Designing a minibinder against an Algibacter DUF4168 protein

The target is a DUF4168 domain-containing protein from Algibacter.

Target sequence: MKHLLLTICLLLVANIGAQNLTEKQKEREKNKVKIYTPDEYDNLQIAFREGVDAMKLSEDKLEQYDAIVLKYVSKMVRLNDKDQGNSPEEVKIKFSENIDQMNAEVKEMLSPKEYVMHLENIHKIVYSVNTRLEKLVKE

Starting binder: DDDDDEEVAEARARLQPLYQRLFGDDDVDDDFDDEIESFRSRLKSPAARKLYREFIREIIRSLMFF

The two are predicted to dock like this:
Amino acid sequence: MKHLLLTICLLLVANIGAQNLTEKQKEREKNKVKIYTPDEYDNLQIAFREGVDAMKLSEDKLEQYDAIVLKYVSKMVRLNDKDQGNSPEEVKIKFSENIDQMNAEVKEMLSPKEYVMHLENIHKIVYSVNTRLEKLVKE
Amino acid sequence: DDDDDEEVAEARARLQPLYQRLFGDDDVDDDFDDEIESFRSRLKSPAARKLYREFIREIIRSLMFF
């Protein structure tokens, strides 16, 4: 069942106007300013999901949590792209604002213990992102 | 089963516009998570709910870092 669901999810992605999305994805990749190697990116994603698993949220809470995370990740993912017109200062400010808003929203649906674990997870990522963004500013 | 296939197909059809919104240049507004939860609440079968969860997690993985 799990492999079937993953296969269906991947097919859904492939079937969503694949031709048009492929061109958009190529254009977004051209504009992406990479701050991680592929291995570093994978390791951060694994670490994030392991931290979320450790929170031991019920299925309903986990679905709510992931919806909030998705909202804010969607607002943040392109902030540093070449075609977005943000200065390094604007990227830093907008990234911080989105993290603060995400934290405020998850706080409303997490227990205090769960929220502390969320903050521990997200602060590691935020520190890493900010460190890499600062290195890009050096001339 | 035919019923499971229909529910999965319906879930796929409802997830397609979400995917295009997230990977297009469309804005994600403050009501986005409420829209997602409204969609989720209409899924009736466990198979469709699993598809939703795996889809959302894969999207987060794809979008999370700069």

Nothing here was made or tested in a lab: every structure and outcome is a prediction.

Round 1. The predicted affinity of the Tyr19His/Ser41Arg/Lys50Arg variant comes out far behind the starting binder's. Originally, binder Tyr19 in helix 1 rests against target Ile16 and Leu21, Lys50 touches target Leu5, and Ser41 has no lasting partner. The variant cannot be placed reliably, so no new contacts can be read.

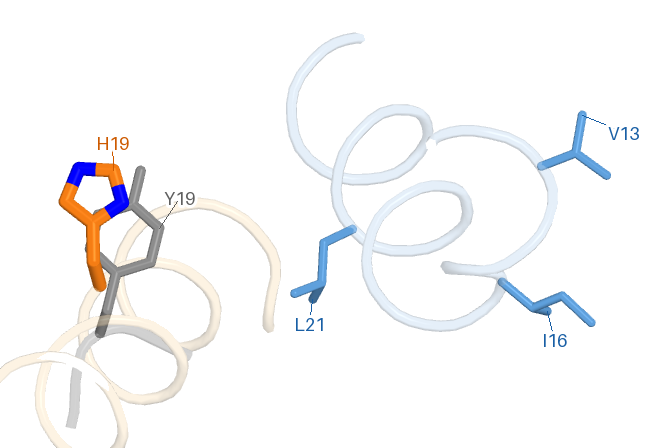
Tyr19His near target Val13, Ile16 and Leu21, with the old side chain gray, the new one orange and target residues blue. Dashes in these pictures mark polar contacts in a single prediction; the text follows the consensus of the predictions, so the two can differ.

Round 2. Tyr19Leu/Arg61Lys/Phe66Ala makes for a much worse predicted binder, again without a dependable placement. Binder Arg61 had a backbone hydrogen bond with target Gln45, and terminal Phe66 nestled among target residues including Ile35, Leu79, Phe95 and Val129. Alanine probably cannot fill that greasy pocket, though the other changes may contribute.

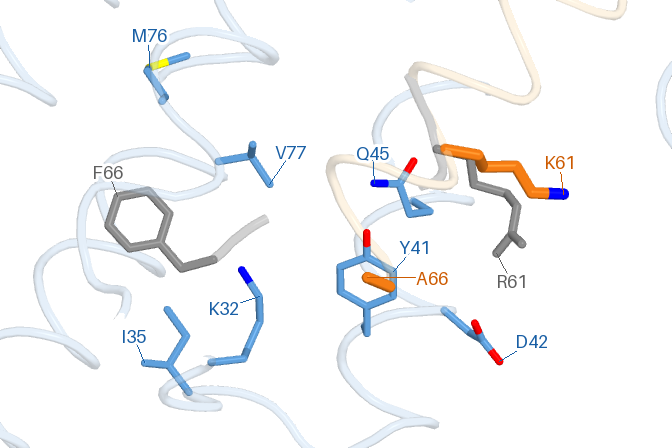
Phe66Ala and Arg61Lys overlaid on the earlier pose, near target Ile35, Tyr41 and Gln45.

Round 3. Carrying Asp30Trp/Lys50Leu, the binder is predicted to interact far more weakly, and its position is uncertain. Tryptophan cannot keep the salt bridge between binder Asp30, in helix 2, and target Lys75, which is one possible cause.

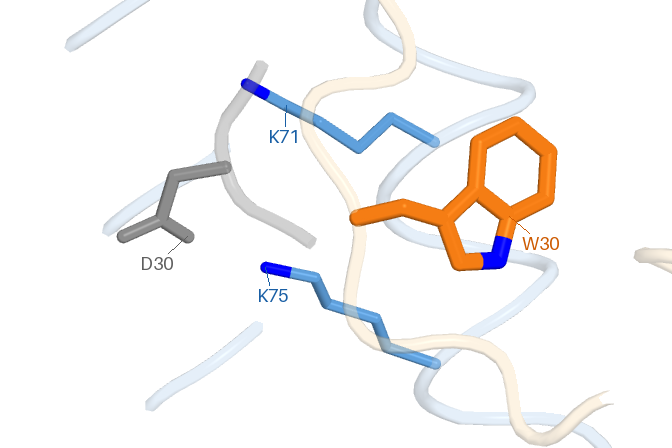
Asp30Trp overlaid on the earlier pose, beside target Lys71 and Lys75.

Round 4. If Tyr19Gln/Arg40Thr/Phe65Ala is applied, predicted binding drops sharply, with no trustworthy complex. The changes remove the binder's Arg40, which formed a salt bridge with target Glu63, and Phe65, which lay against target Leu44 and Ile125. Every variant replacing binder Tyr19 has fared this way, though each carried other changes.

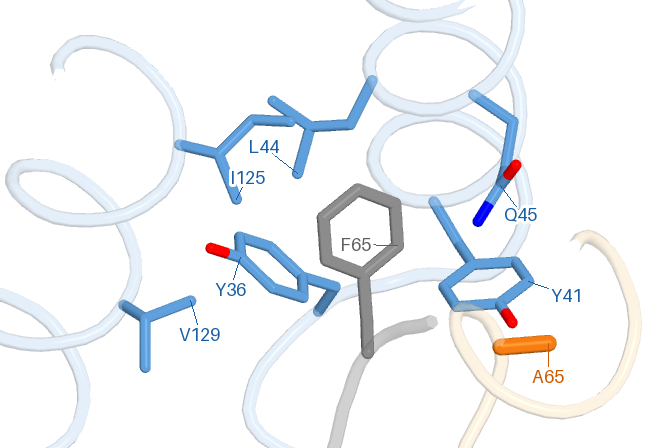
Phe65Ala overlaid on the earlier pose, near target Tyr41, Leu44 and Ile125.

Round 5. The modelled affinity of Ala11Ile/Gly24Tyr/Asp29Leu falls behind that of the starting binder. Binder positions 24 and 29 only grazed the target; now Tyr24 leans on target Lys24 and Leu29 on Ser74, while Ile11 stays clear. Binder Leu22 and Val28 lose their contacts, so the additions may displace useful packing.

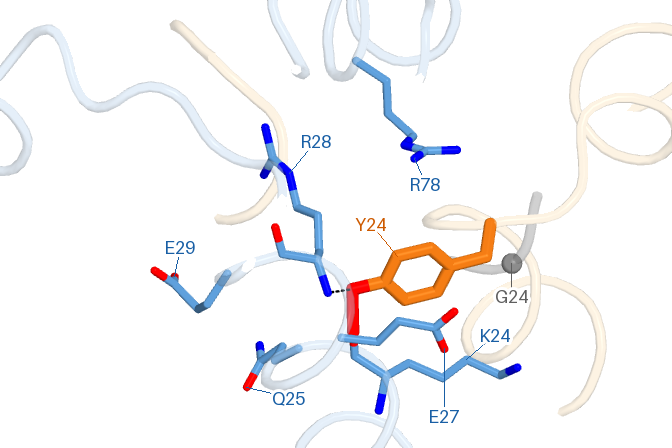
Gly24Tyr beside target Lys24, Gln25 and Arg28.

Round 6. Against the target, Gln16Phe/Gln20His/Ser62Tyr makes for a worse predicted binder. Binder position 16 moves from target Ile16 to Leu12, and position 20 lets go of target Leu21. Binder Tyr62 keeps the backbone hydrogen bond to target Tyr41 and reaches Ile16, but apparently the added rings do not compensate.

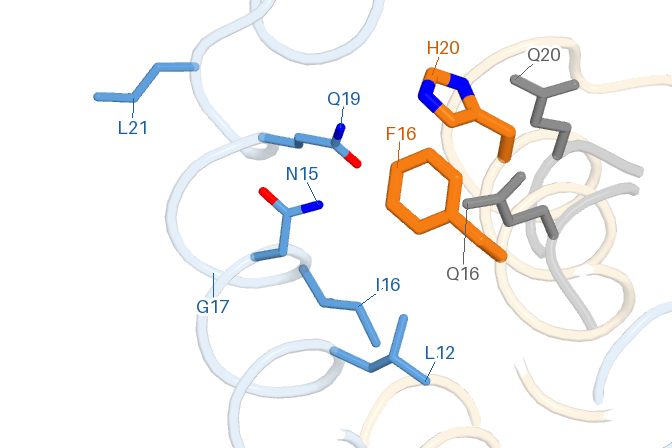
Gln16Phe and Gln20His near target Leu12, Ile16 and Leu21.

Round 7. With Ile59Ala, the computed interaction is stronger, and this becomes the best design so far. Binder position 59, in helix 3, touches target Leu70 before and after. Binder Phe65, however, trades target Leu44 for Met76 and Phe95, while binder Arg61 loses its hydrogen bond to target Gln45. Trimming the isoleucine may let the tail settle into a better hydrophobic site.

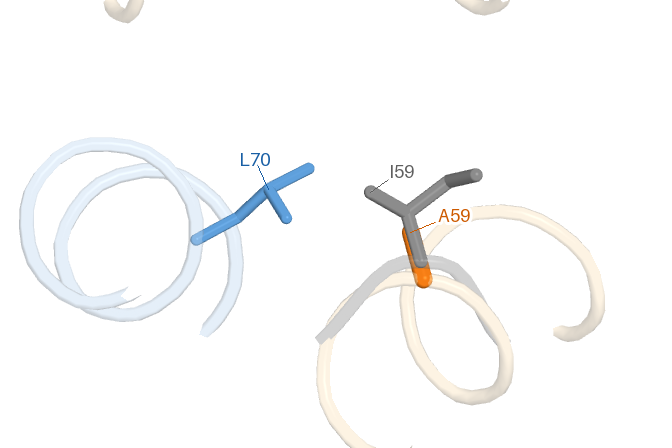
Ile59Ala next to target Leu70.

Round 8. Add Gly24Met/Asp30Gln/Glu58Leu, and predicted binding goes down. Binder Met24 reaches target Leu21 and shifts the backbone hydrogen bond from target Arg28 to Lys24. Neutral Gln30 forfeits the bonds to target Lys71 and Lys75, and Leu58 leaves target Leu5 and Cys9. The losses seem to outweigh the gain.

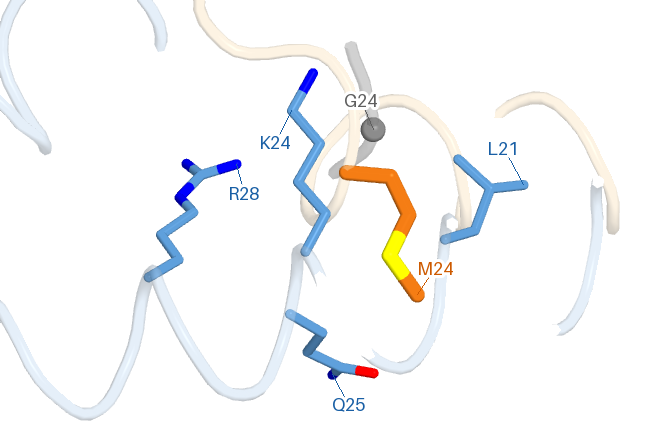
Gly24Met among target Leu21, Lys24 and Arg28.

Round 9. The expected affinity of Tyr52Leu/Leu63Asp trails the best design so far. Binder position 52 loses its contact with target Glu63. Binder Leu63 lay against target Ser74 and Val77; aspartate stays by Val77 and adds a salt bridge to Arg28 and a backbone hydrogen bond to Tyr41. Holding a charge beside valine may cost more than those bonds return.

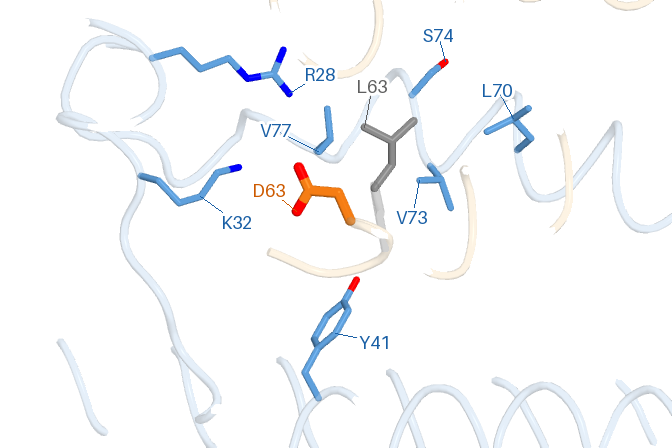
Leu63Asp near target Arg28, Tyr41, Ser74 and Val77.

Round 10. Asp30Trp/Glu58Tyr/Ile60Tyr makes for a far worse predicted binder. The binder's Trp30 and Tyr58 find no partners, giving up the target Lys75 salt bridge and the Leu5 and Cys9 contacts. Binder position 60 keeps target Val69 and Leu70 but swaps Asp66 for Phe48. The ring may be too bulky there, though it is not tested alone.

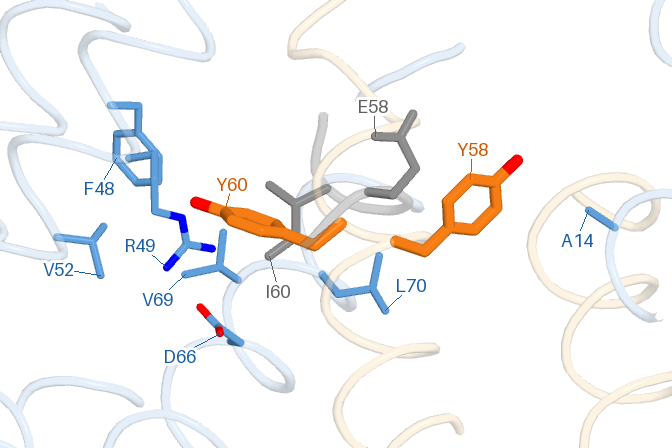
Ile60Tyr and Glu58Tyr with target Phe48, Asp66, Val69 and Leu70.

Round 11. Carrying Asp33Phe/Ile56Leu/Leu63Ala, the binder forms a stronger predicted interaction and becomes the best design so far. Binder Asp33 paired with target Lys71 but also sat near the like-charged Glu105. Phenylalanine instead covers target Leu70, Lys71 and Ser74, as binder Phe32 withdraws. Binder Leu56 keeps target Asp66 and exchanges Leu70 for Glu63 and Ala67, while Ala63 only skims the surface. A ring plausibly suits target Leu70 and the greasy stem of Lys71, but the credit cannot be divided.

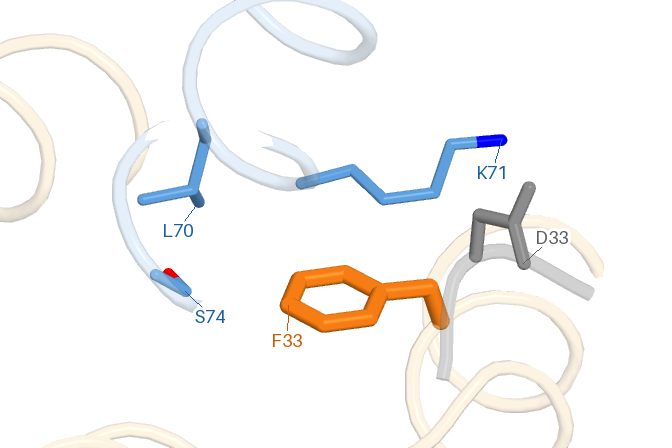
Asp33Phe against target Leu70, Lys71 and Ser74, with the old binder overlaid on the new pose.

Round 12. If Ala59Val is applied, predicted binding stays about flat, and alanine is kept. Binder position 59 still touches target Leu70, with gains and losses elsewhere. The site appears to accept alanine or valine more readily than the larger isoleucine.

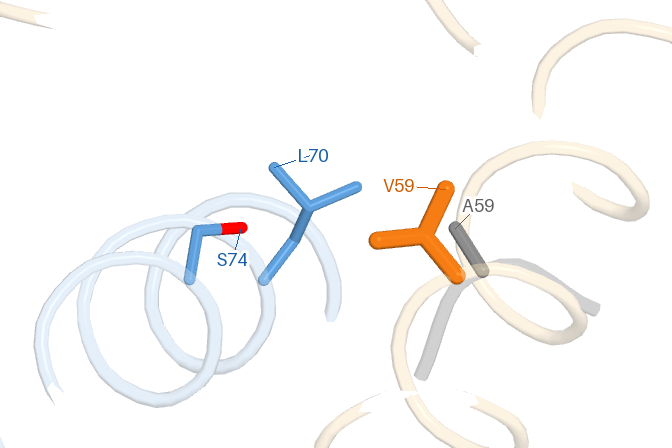
Ala59Val beside target Leu70 and Ser74.

Round 13. The computed affinity of Met64Asn/Phe65Tyr comes out roughly even, so the changes are not kept. Binder Asn64 retains the backbone hydrogen bond to target Tyr41 but leaves Gln45 and Phe48, and Tyr65 abandons the hydrophobic pocket. The binder repositions, gaining salt bridges from its Asp27 to target Arg28 and its Arg40 to target Asp60, which may offset the losses.

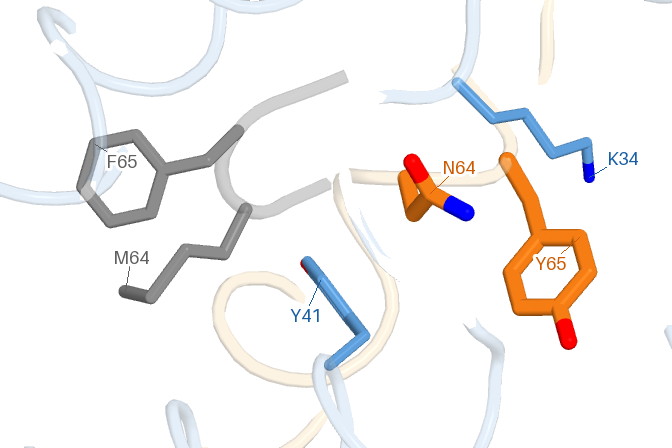
Phe65Tyr and Met64Asn near target Lys34 and Tyr41, with the old binder overlaid on the new pose.

Round 14. Tyr52Lys/Phe65Met makes for a much worse predicted binder. Binder Phe65 sat among target Leu44, Val73, Phe95, Ile125 and Val129; methionine meets only Tyr41. Again the binder moves, but now its Lys52 misses target Glu63, and its Arg40 and Arg53 lose their salt bridges to that residue. Losing both the pocket and these charge pairs may explain the drop.

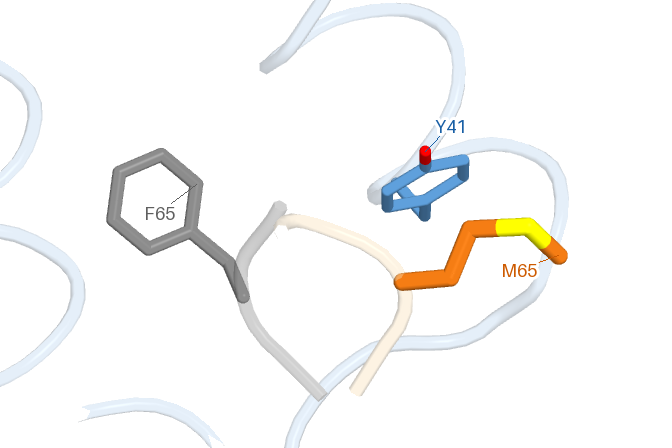
Phe65Met near target Tyr41, with the old binder overlaid on the new pose.

Round 15. With Pro17Glu/Val28Ile, the modelled interaction is stronger, making this the best design so far. Neither new residue holds the target, and binder Val28 had only brushed target Ser74. Yet the binder's Asp25 and Asp26 now engage target Arg28, by a backbone hydrogen bond and a salt bridge, and its Phe65 reaches target Ile99. The benefit looks indirect, perhaps through reshaping helix 1 and the following loop.

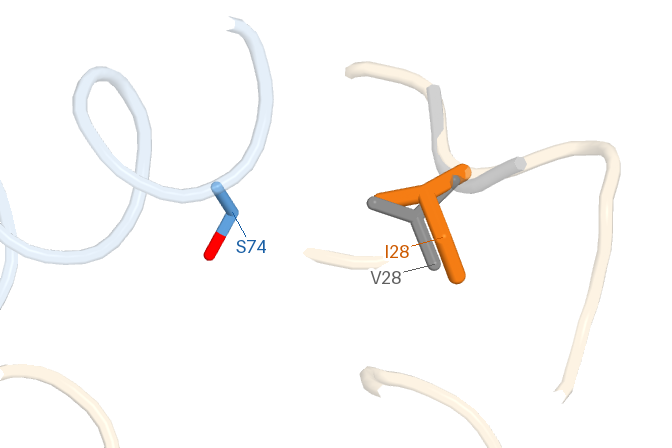
Val28Ile near target Ser74.

Round 16. Apply Leu56Gly, and predicted binding goes down. Binder Leu56 lay across target Glu63, Asp66 and Ala67; glycine touches none of them and tends to loosen helices. Binder Phe65 also slips from target Val73 and Met76. Despite new salt bridges from binder Arg49, this lone change suggests that position 56 needs a side chain.

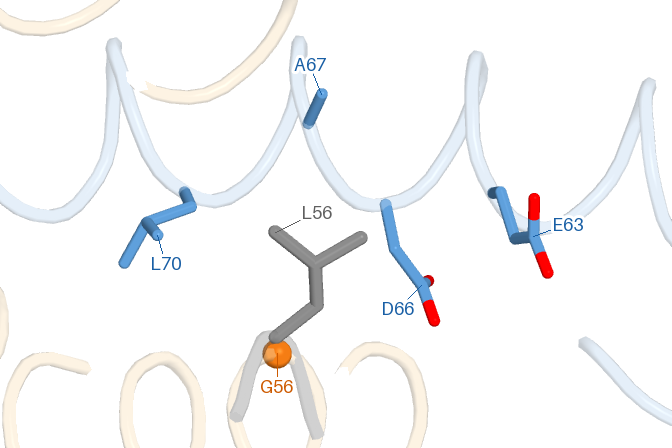
Leu56Gly facing target Glu63, Asp66, Ala67 and Leu70.

Round 17. The predicted affinity of Gly24Asp/Phe33Glu comes out behind the best design so far. Binder position 24 moves its backbone hydrogen bond from target Lys24 to Arg28. Binder Glu33 keeps touching target Lys71, without a salt bridge, and uncovers Leu70 and Ser74. This fits the idea that the patch prefers a nonpolar ring.

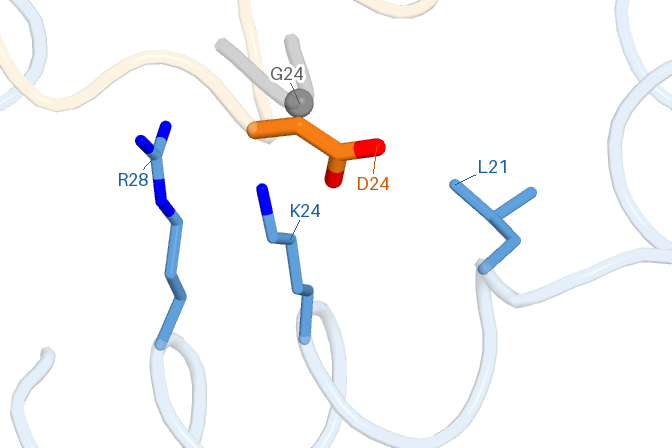
Gly24Asp near target Leu21, Lys24 and Arg28.

Round 18. Gln20Asn/Phe33Tyr/Ile60Tyr makes for a worse predicted binder. Binder Asn20 falls short of target Leu21, and Tyr33 leaves target Leu70, touching Lys71 and Lys75 and hydrogen bonding to Ser74. Binder Tyr60 adds target Phe48 and hydrogen bonds to target Arg49 and Asp66, but binder Phe65 loses target Phe95 and Val129. The new polar bonds seem not to repay the lost hydrophobic packing.

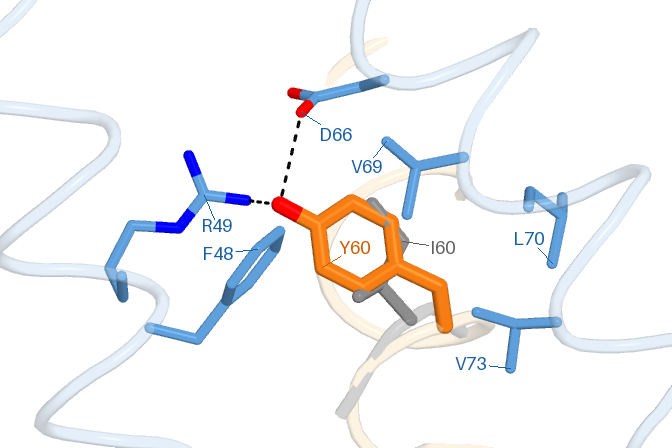
Ile60Tyr among target Phe48, Arg49, Asp66, Val69 and Leu70.

The best design overall comes from round 15. It carries Pro17Glu/Val28Ile/Asp33Phe/Ile56Leu/Ile59Ala/Leu63Ala and is predicted to bind far better than the starting binder, with a confidently modelled interface.

Final binder: DDDDDEEVAEARARLQELYQRLFGDDDIDDDFFDEIESFRSRLKSPAARKLYREFLREAIRSAMFF

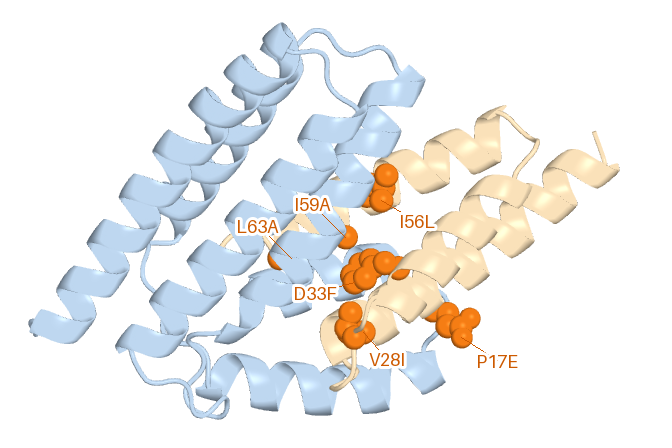
The final complex, with the target pale blue, the binder pale orange and side chains that differ from the start as orange spheres.

The predictions favor a hydrophobic tail, with binder Phe65 and Phe66 in the pocket around target Phe95 and Val129. Alanine at either position, or methionine at 65, appears only in much weaker variants; tyrosine at 65 breaks even in a different arrangement. Along the target helix spanning Glu63 to Val77, they favor nonpolar binder residues of the right size: phenylalanine at 33, leucine at 56, alanine or valine at 59, isoleucine at 60 and alanine at 63.

Around that core, they favor complementary charges: binder Asp26 with target Arg28, Asp30 with target Lys75, and Arg40 and Arg53 with target Glu63. They lean toward keeping the binder's Tyr19, Gln20, Gly24 and Tyr52, and against glycine at 56, tyrosine at 60, or a charge at 33 or 63. Only positions 56 and 59 were changed alone, so the other preferences are tentative.